Client: The target is a leucine-rich repeat domain-containing protein from a Pirellulaceae bacterium, possibly just one domain. Its site spans strands, helices and loops.

Target sequence: MAVMVLLGVGFGWFGWKLREAERQRRAVEAIRKAGGLVMYDYEFDESGTPIWERKRRAGPRKLLGEGFFADVVVVSLDERTEDCDVVLEHVKGLTNLESLHLCGTQITDRGLDNLKGLTNLEFLDLVGTQVTSEGIEELRKAVPNCEIRH

Starting nanobody, numbered sequentially along the chain: QVKLEESGGGLVQAGGSLRLSCAASERDFRIYSMAWFRQAPGAEREFVAVIILPLDKTYYADSVKGRFTISRDNAKVTVYLQMNNLKREDTAVYFCAVKAQSPDGGSDDDIAYWGQGTQVTVSS

Consultant: All structures and outcomes here are computed, not measured. Initially, target Trp52 lies against binder Ser33, Ala35, Phe37, Val50, Ala97 and Lys99, while CDR1 and CDR2 cover target Leu37, Met39 and Pro50.

Client: What do the binder swaps I52M in CDR2 and K99M in CDR3 do?

Consultant: They are predicted to diminish binding greatly, leaving no reliable pose. Binder Ile52 originally touches target Met39 and Pro50, and binder Lys99 hydrogen-bonds to the backbone of target Trp52. Methionine's side chain cannot donate that bond, a possible cause, though either swap could be responsible.

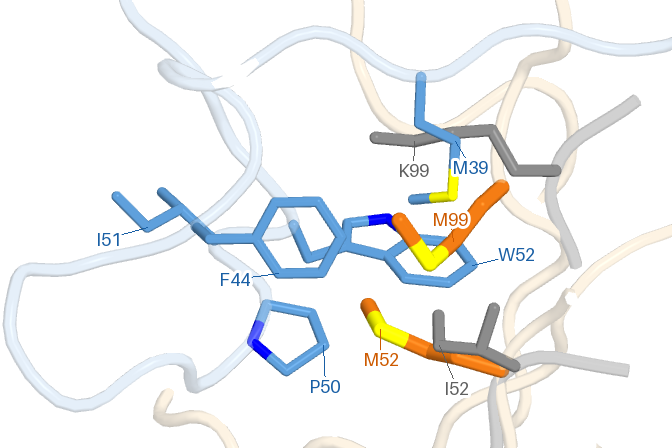
I52M and K99M laid onto the earlier pose, with old side chains gray, new ones orange, and target residues including Met39, Pro50 and Trp52 blue. The close-ups each come from a single predicted structure, whose polar contacts are dashed; the text goes by what most predictions agree on, which may be fewer bonds.

Client: What about Y59N in CDR2 with G106Y in CDR3?

Consultant: Predicted binding is improved, making this variant the running best. Binder Asn59 keeps tyrosine's contacts with target Thr49 and Pro50 and adds a hydrogen bond to that proline's backbone, which may suit a short amide. Binder Tyr106 lies against target Lys33, replacing glycine's backbone bond to target Arg32. Binder Arg30 also gains a salt bridge with target Asp78. Neither swap can take sole credit.

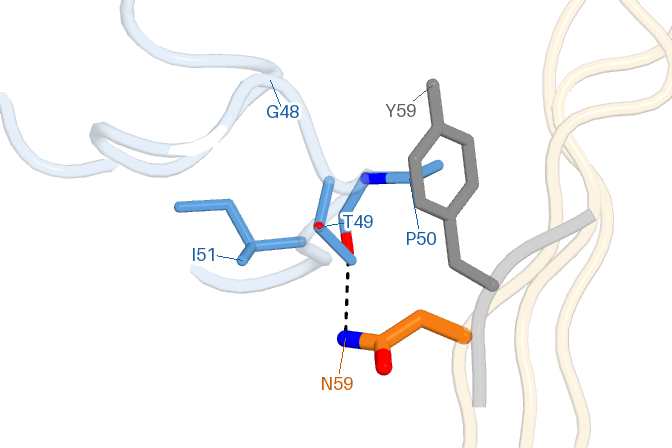
Y59N beside target Thr49 and Pro50.

Client: And Y32F in CDR1, I52V in CDR2 and A112Q in CDR3?

Consultant: The modelled interface improves, and all three join the running best. Binder Phe32 loses tyrosine's hydrogen bond to target Glu43 but still touches it, along with target Leu37 and Met39. The smaller binder Val52 trades target Met39 for Phe44 while keeping Pro50. Binder Gln112 rests against target Trp52, which alanine only grazed. Together they may fit these aromatic rings better.

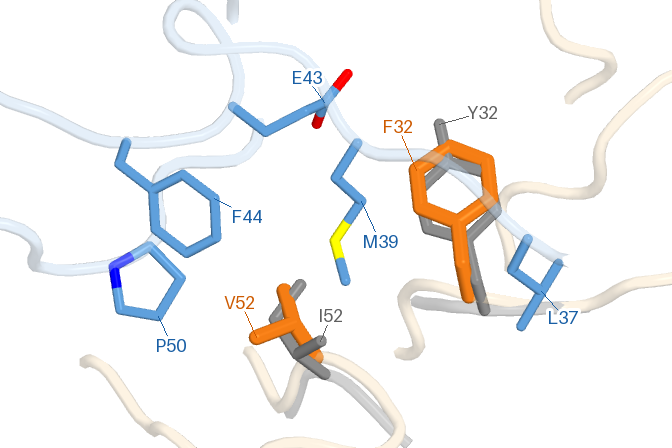
Y32F and I52V among target Leu37, Met39, Glu43, Phe44 and Pro50.

Client: How does P54T in CDR2 fare with Q101L and D108E in CDR3?

Consultant: It comes out far behind in the prediction. Binder Pro54 touches target Ser76 and His101, whereas threonine meets target Leu37. Binder Leu101 keeps glutamine's contact with that leucine, and binder Glu108 hardly reaches the target. Binder Lys99 also loses the salt bridge with target Glu43 that it makes in the running best. Proline's rigidity may help position CDR2.

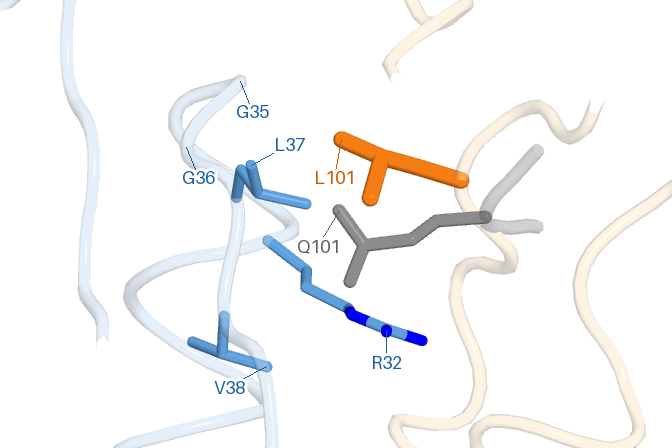
Q101L near target Arg32, Leu37 and Val38.

Client: What happens with K57Y in CDR2 and D108G in CDR3?

Consultant: Predicted binding is sharply reduced. Binder position 57 touches target Pro50 either way, and binder position 108 goes from no stable contact to glancing ones. The contacts don't explain the drop, although glycine might loosen the loop.

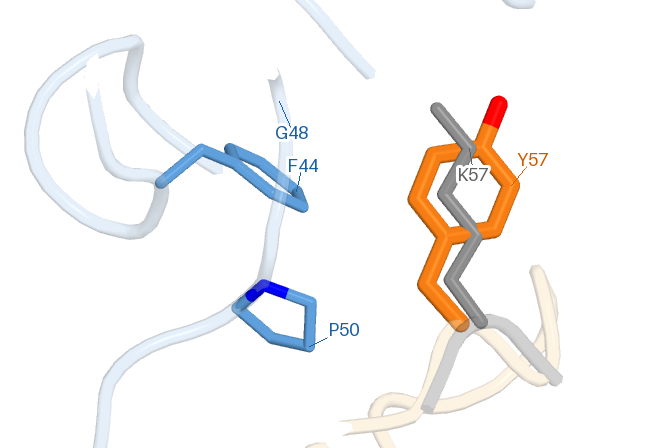
K57Y beside target Phe44, Gly48 and Pro50.

Client: Suppose each CDR takes one swap: F32I, T58A and D110E?

Consultant: That is expected to reduce affinity. Binder Ile32 retains target Met39 but loses Leu37 and Glu43, perhaps lacking the ring's reach. Binder Asp110 has a salt bridge with target Arg54 that the longer glutamate fails to keep, despite its matching charge. Binder position 58 stays peripheral.

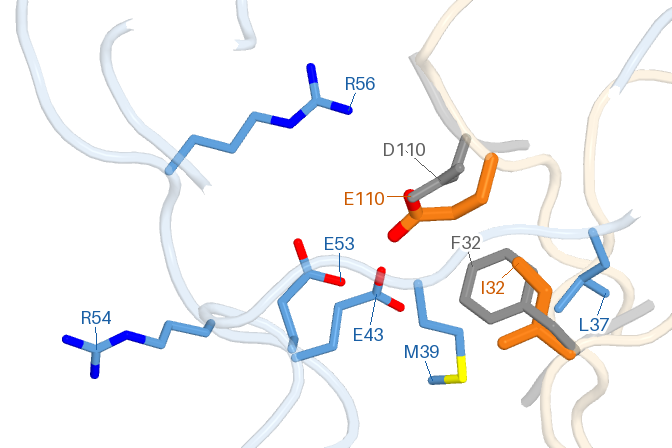
F32I and D110E with target Leu37, Met39, Glu43 and Arg54.

Client: What if F32Y, V52I and N59Y restore those starting residues?

Consultant: The modelled interface deteriorates, and the pose shifts. Binder Tyr32 keeps only target Met39, and binder Ile52 exchanges target Phe44 for Met39. Binder Tyr59 bonds to the target backbone at Gly48 instead of Pro50. The larger side chains may seat the nanobody less well.

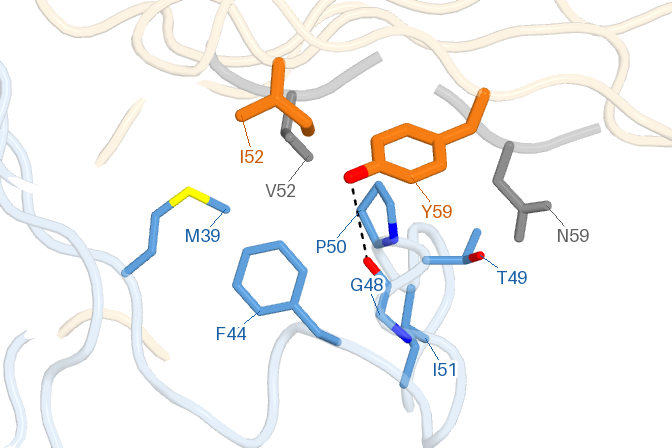
N59Y and V52I near target Met39, Phe44, Gly48 and Pro50.

Client: How about R30N and F32L in CDR1, with V52T in CDR2?

Consultant: This variant comes out behind in the prediction. Binder Asn30 only brushes target Leu37, which the longer arginine lies against. Binder Leu32 keeps that leucine but loses target Met39 and Glu43. Binder Thr52 trades target Phe44 for Met39; it resembles valine in shape, but its hydroxyl may suit this nonpolar patch poorly.

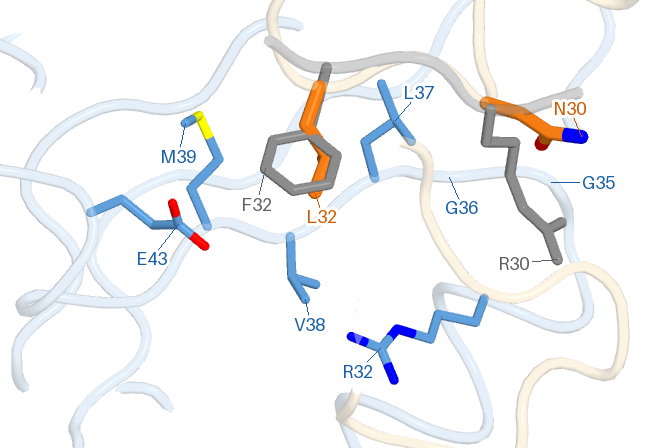
R30N and F32L around target Leu37, Met39 and Glu43.

Client: What comes of S33Q in CDR1 and K57V in CDR2?

Consultant: They are predicted to diminish binding. Binder Gln33 contacts target Trp52 more fully than serine and bonds to the backbone of target Ile51, while binder Val57 still touches target Pro50. However, binder Lys99 loses its bridge to target Glu43, which may outweigh the gains.

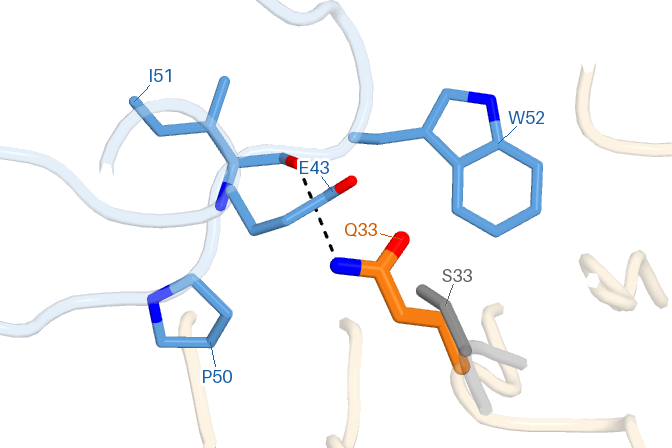
S33Q beside target Glu43, Ile51 and Trp52.

Client: And D28E and I31G in CDR1, plus Q101I in CDR3?

Consultant: The modelled interface deteriorates badly. Binder position 28 stays marginal, Gly31 loses a faint contact with target Leu37, and binder position 101 moves from that leucine to target Met39. The bridge to target Glu43 disappears again. A more flexible CDR1 or a branched, nonpolar replacement for glutamine could be responsible.

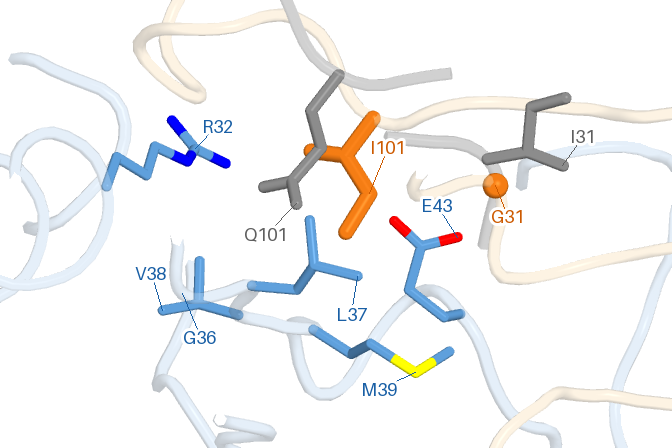
Q101I and I31G near target Leu37, Met39 and Glu43.

Client: What do the neighbouring CDR3 swaps Y106H and S107N do?

Consultant: Predicted binding is essentially unchanged, so the running best stays. Binder Tyr106 touches and hydrogen-bonds to target Lys33; histidine instead bonds through its backbone to target Arg32. Binder Asn107 bonds to target Arg32 and Tyr40, where serine made little contact. One set of polar contacts seems to substitute for another.

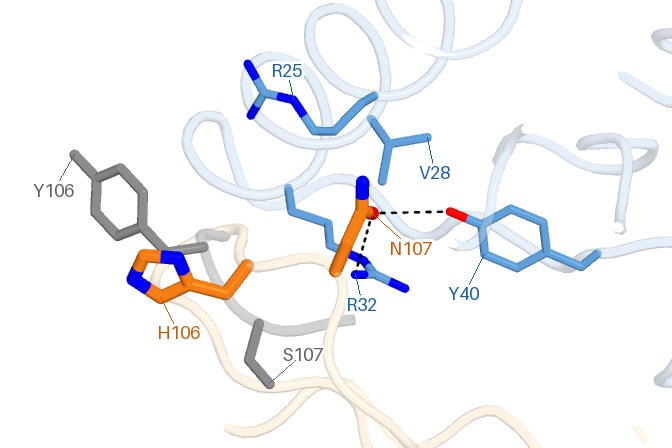
S107N and Y106H by target Arg32 and Tyr40, with the old binder laid onto the new pose.

Client: How does L55R in CDR2 do alongside K99S and Y106S in CDR3?

Consultant: Predicted binding is greatly reduced, and the binder cannot be placed with confidence. Binder Leu55 normally sits against target Phe44, Val74 and His101, a largely nonpolar patch probably ill suited to arginine. The serines remove the long, charged binder Lys99 that reaches target Glu43 and Trp52, and the ring beside target Lys33. Any of these could matter.

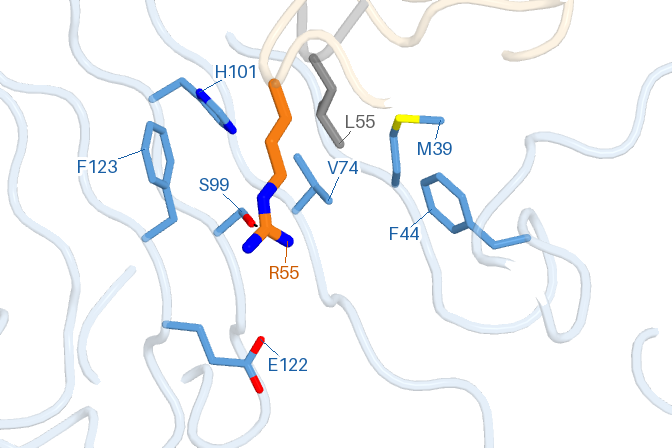
L55R among target Phe44, Val74 and His101.

Client: What about just V52I and N59Y, keeping binder Phe32?

Consultant: The pair is expected to reduce affinity. Binder Ile52 loses target Phe44, and binder Tyr59 touches target Thr49 and Pro50 without the backbone bond. This supports the smaller CDR2 residues as a pair, without separating their effects.

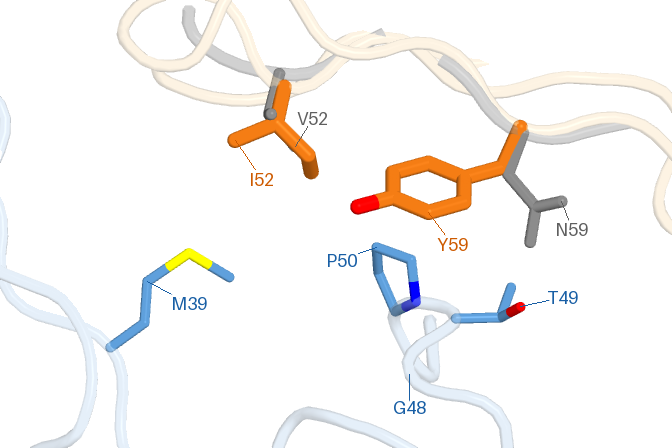
N59Y and V52I by target Met39, Thr49 and Pro50, with the old binder laid onto the new pose.

Client: And V98M with D110Y, both in CDR3?

Consultant: The variant comes out behind in the prediction. Binder position 98 only skims target Trp52 either way. Binder Tyr110 removes aspartate's like-charge proximity to target Glu43, but turns the salt bridge with target Arg54 into simple contact. The bridge may be worth more than the repulsion costs.

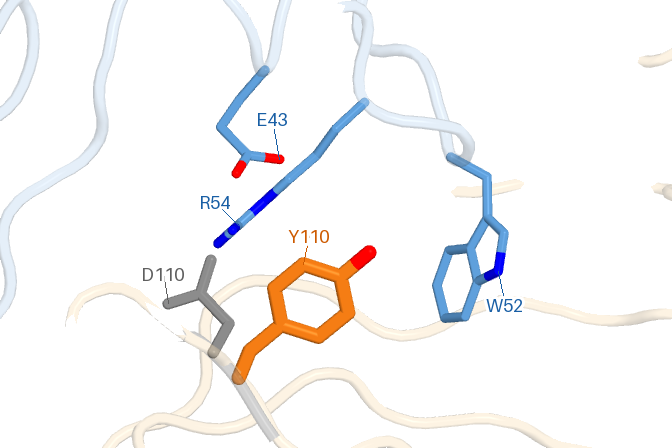
D110Y near target Glu43, Trp52 and Arg54.

Client: What follows from R30Y in CDR1 and D108P in CDR3?

Consultant: Predicted binding is reduced. Binder Tyr30 touches target Leu37 as arginine does, and binder Pro108 makes faint contacts where aspartate had no lasting ones. The contacts offer no clear cause, though proline might constrain CDR3 unfavorably.

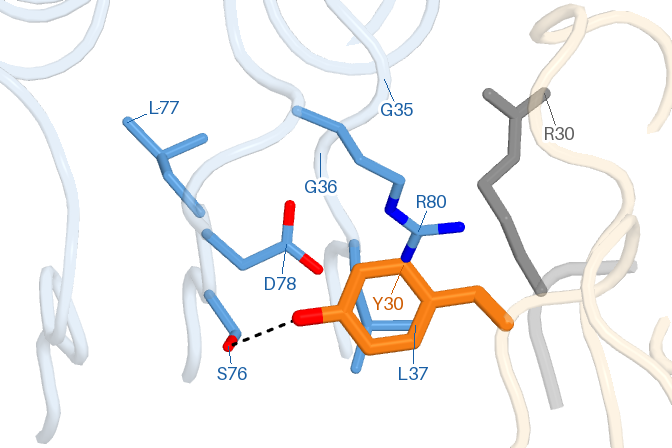
R30Y beside target Leu37, Asp78 and Arg80.

Client: How about N59S in CDR2 with V98M?

Consultant: The modelled interface deteriorates. Binder Ser59 still touches target Pro50 but loses the bond to its backbone and the contact with target Thr49, perhaps being too short. Binder Met98 remains marginal, although an effect on the nanobody itself cannot be excluded.

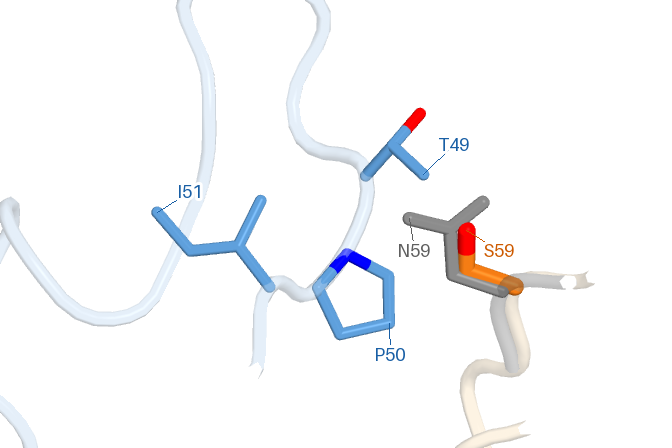
N59S next to target Thr49, Pro50 and Ile51.

Client: What about T58Y in CDR2 and Q101F in CDR3?

Consultant: They are expected to reduce affinity substantially. Binder position 58 stays at the edge, while binder position 101 leaves target Leu37 for Arg32. CDR2 also loses contacts with target Phe44 and His101, so the added bulk may disturb the wider fit.

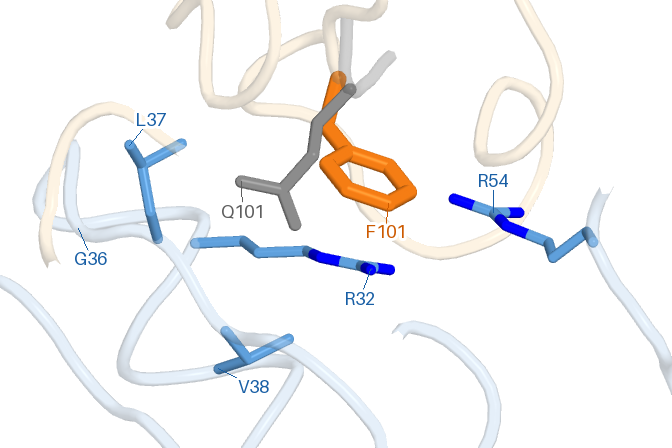
Q101F near target Arg32, Leu37 and Arg54.

Client: Which design is best overall?

Consultant: The one carrying Y32F, I52V, Y59N, G106Y and A112Q. It comes out far ahead of the start in the prediction, with moderate confidence in its interface.

Its sequence: QVKLEESGGGLVQAGGSLRLSCAASERDFRIFSMAWFRQAPGAEREFVAVIVLPLDKTNYADSVKGRFTISRDNAKVTVYLQMNNLKREDTAVYFCAVKAQSPDGYSDDDIQYWGQGTQVTVSS

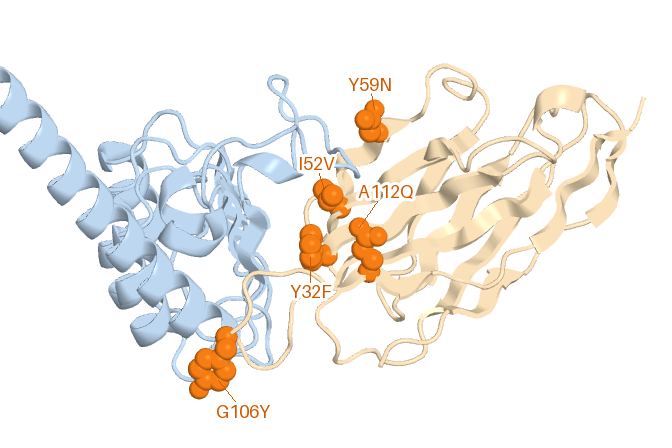
The final complex, with the target pale blue, the binder pale orange and side chains differing from the start as orange spheres.

Client: So what does this target want from a binder?

Consultant: The predictions favor surrounding target Trp52 with binder Ala35, Phe37, Ala97, Gln112 and Lys99, the lysine also pairing with target Glu43. They favor binder Phe32 across target Leu37 and Met39, and nonpolar binder Val52, Pro54 and Leu55 against the patch around target Phe44 and His101. Binder Asn59 supplies an amide for the backbone of target Pro50, and binder Asp110 a short acid for target Arg54. Binder positions 106 and 107 appear to tolerate alternative polar contacts.

The predictions disfavor replacing binder Lys99, putting aliphatic residues at binder position 32, or making binder Gln101 hydrophobic. Every variant replacing binder Asp108 also falls behind, despite its lack of stable contacts in the best design. Because the swaps come in groups, each single-position preference remains an inference.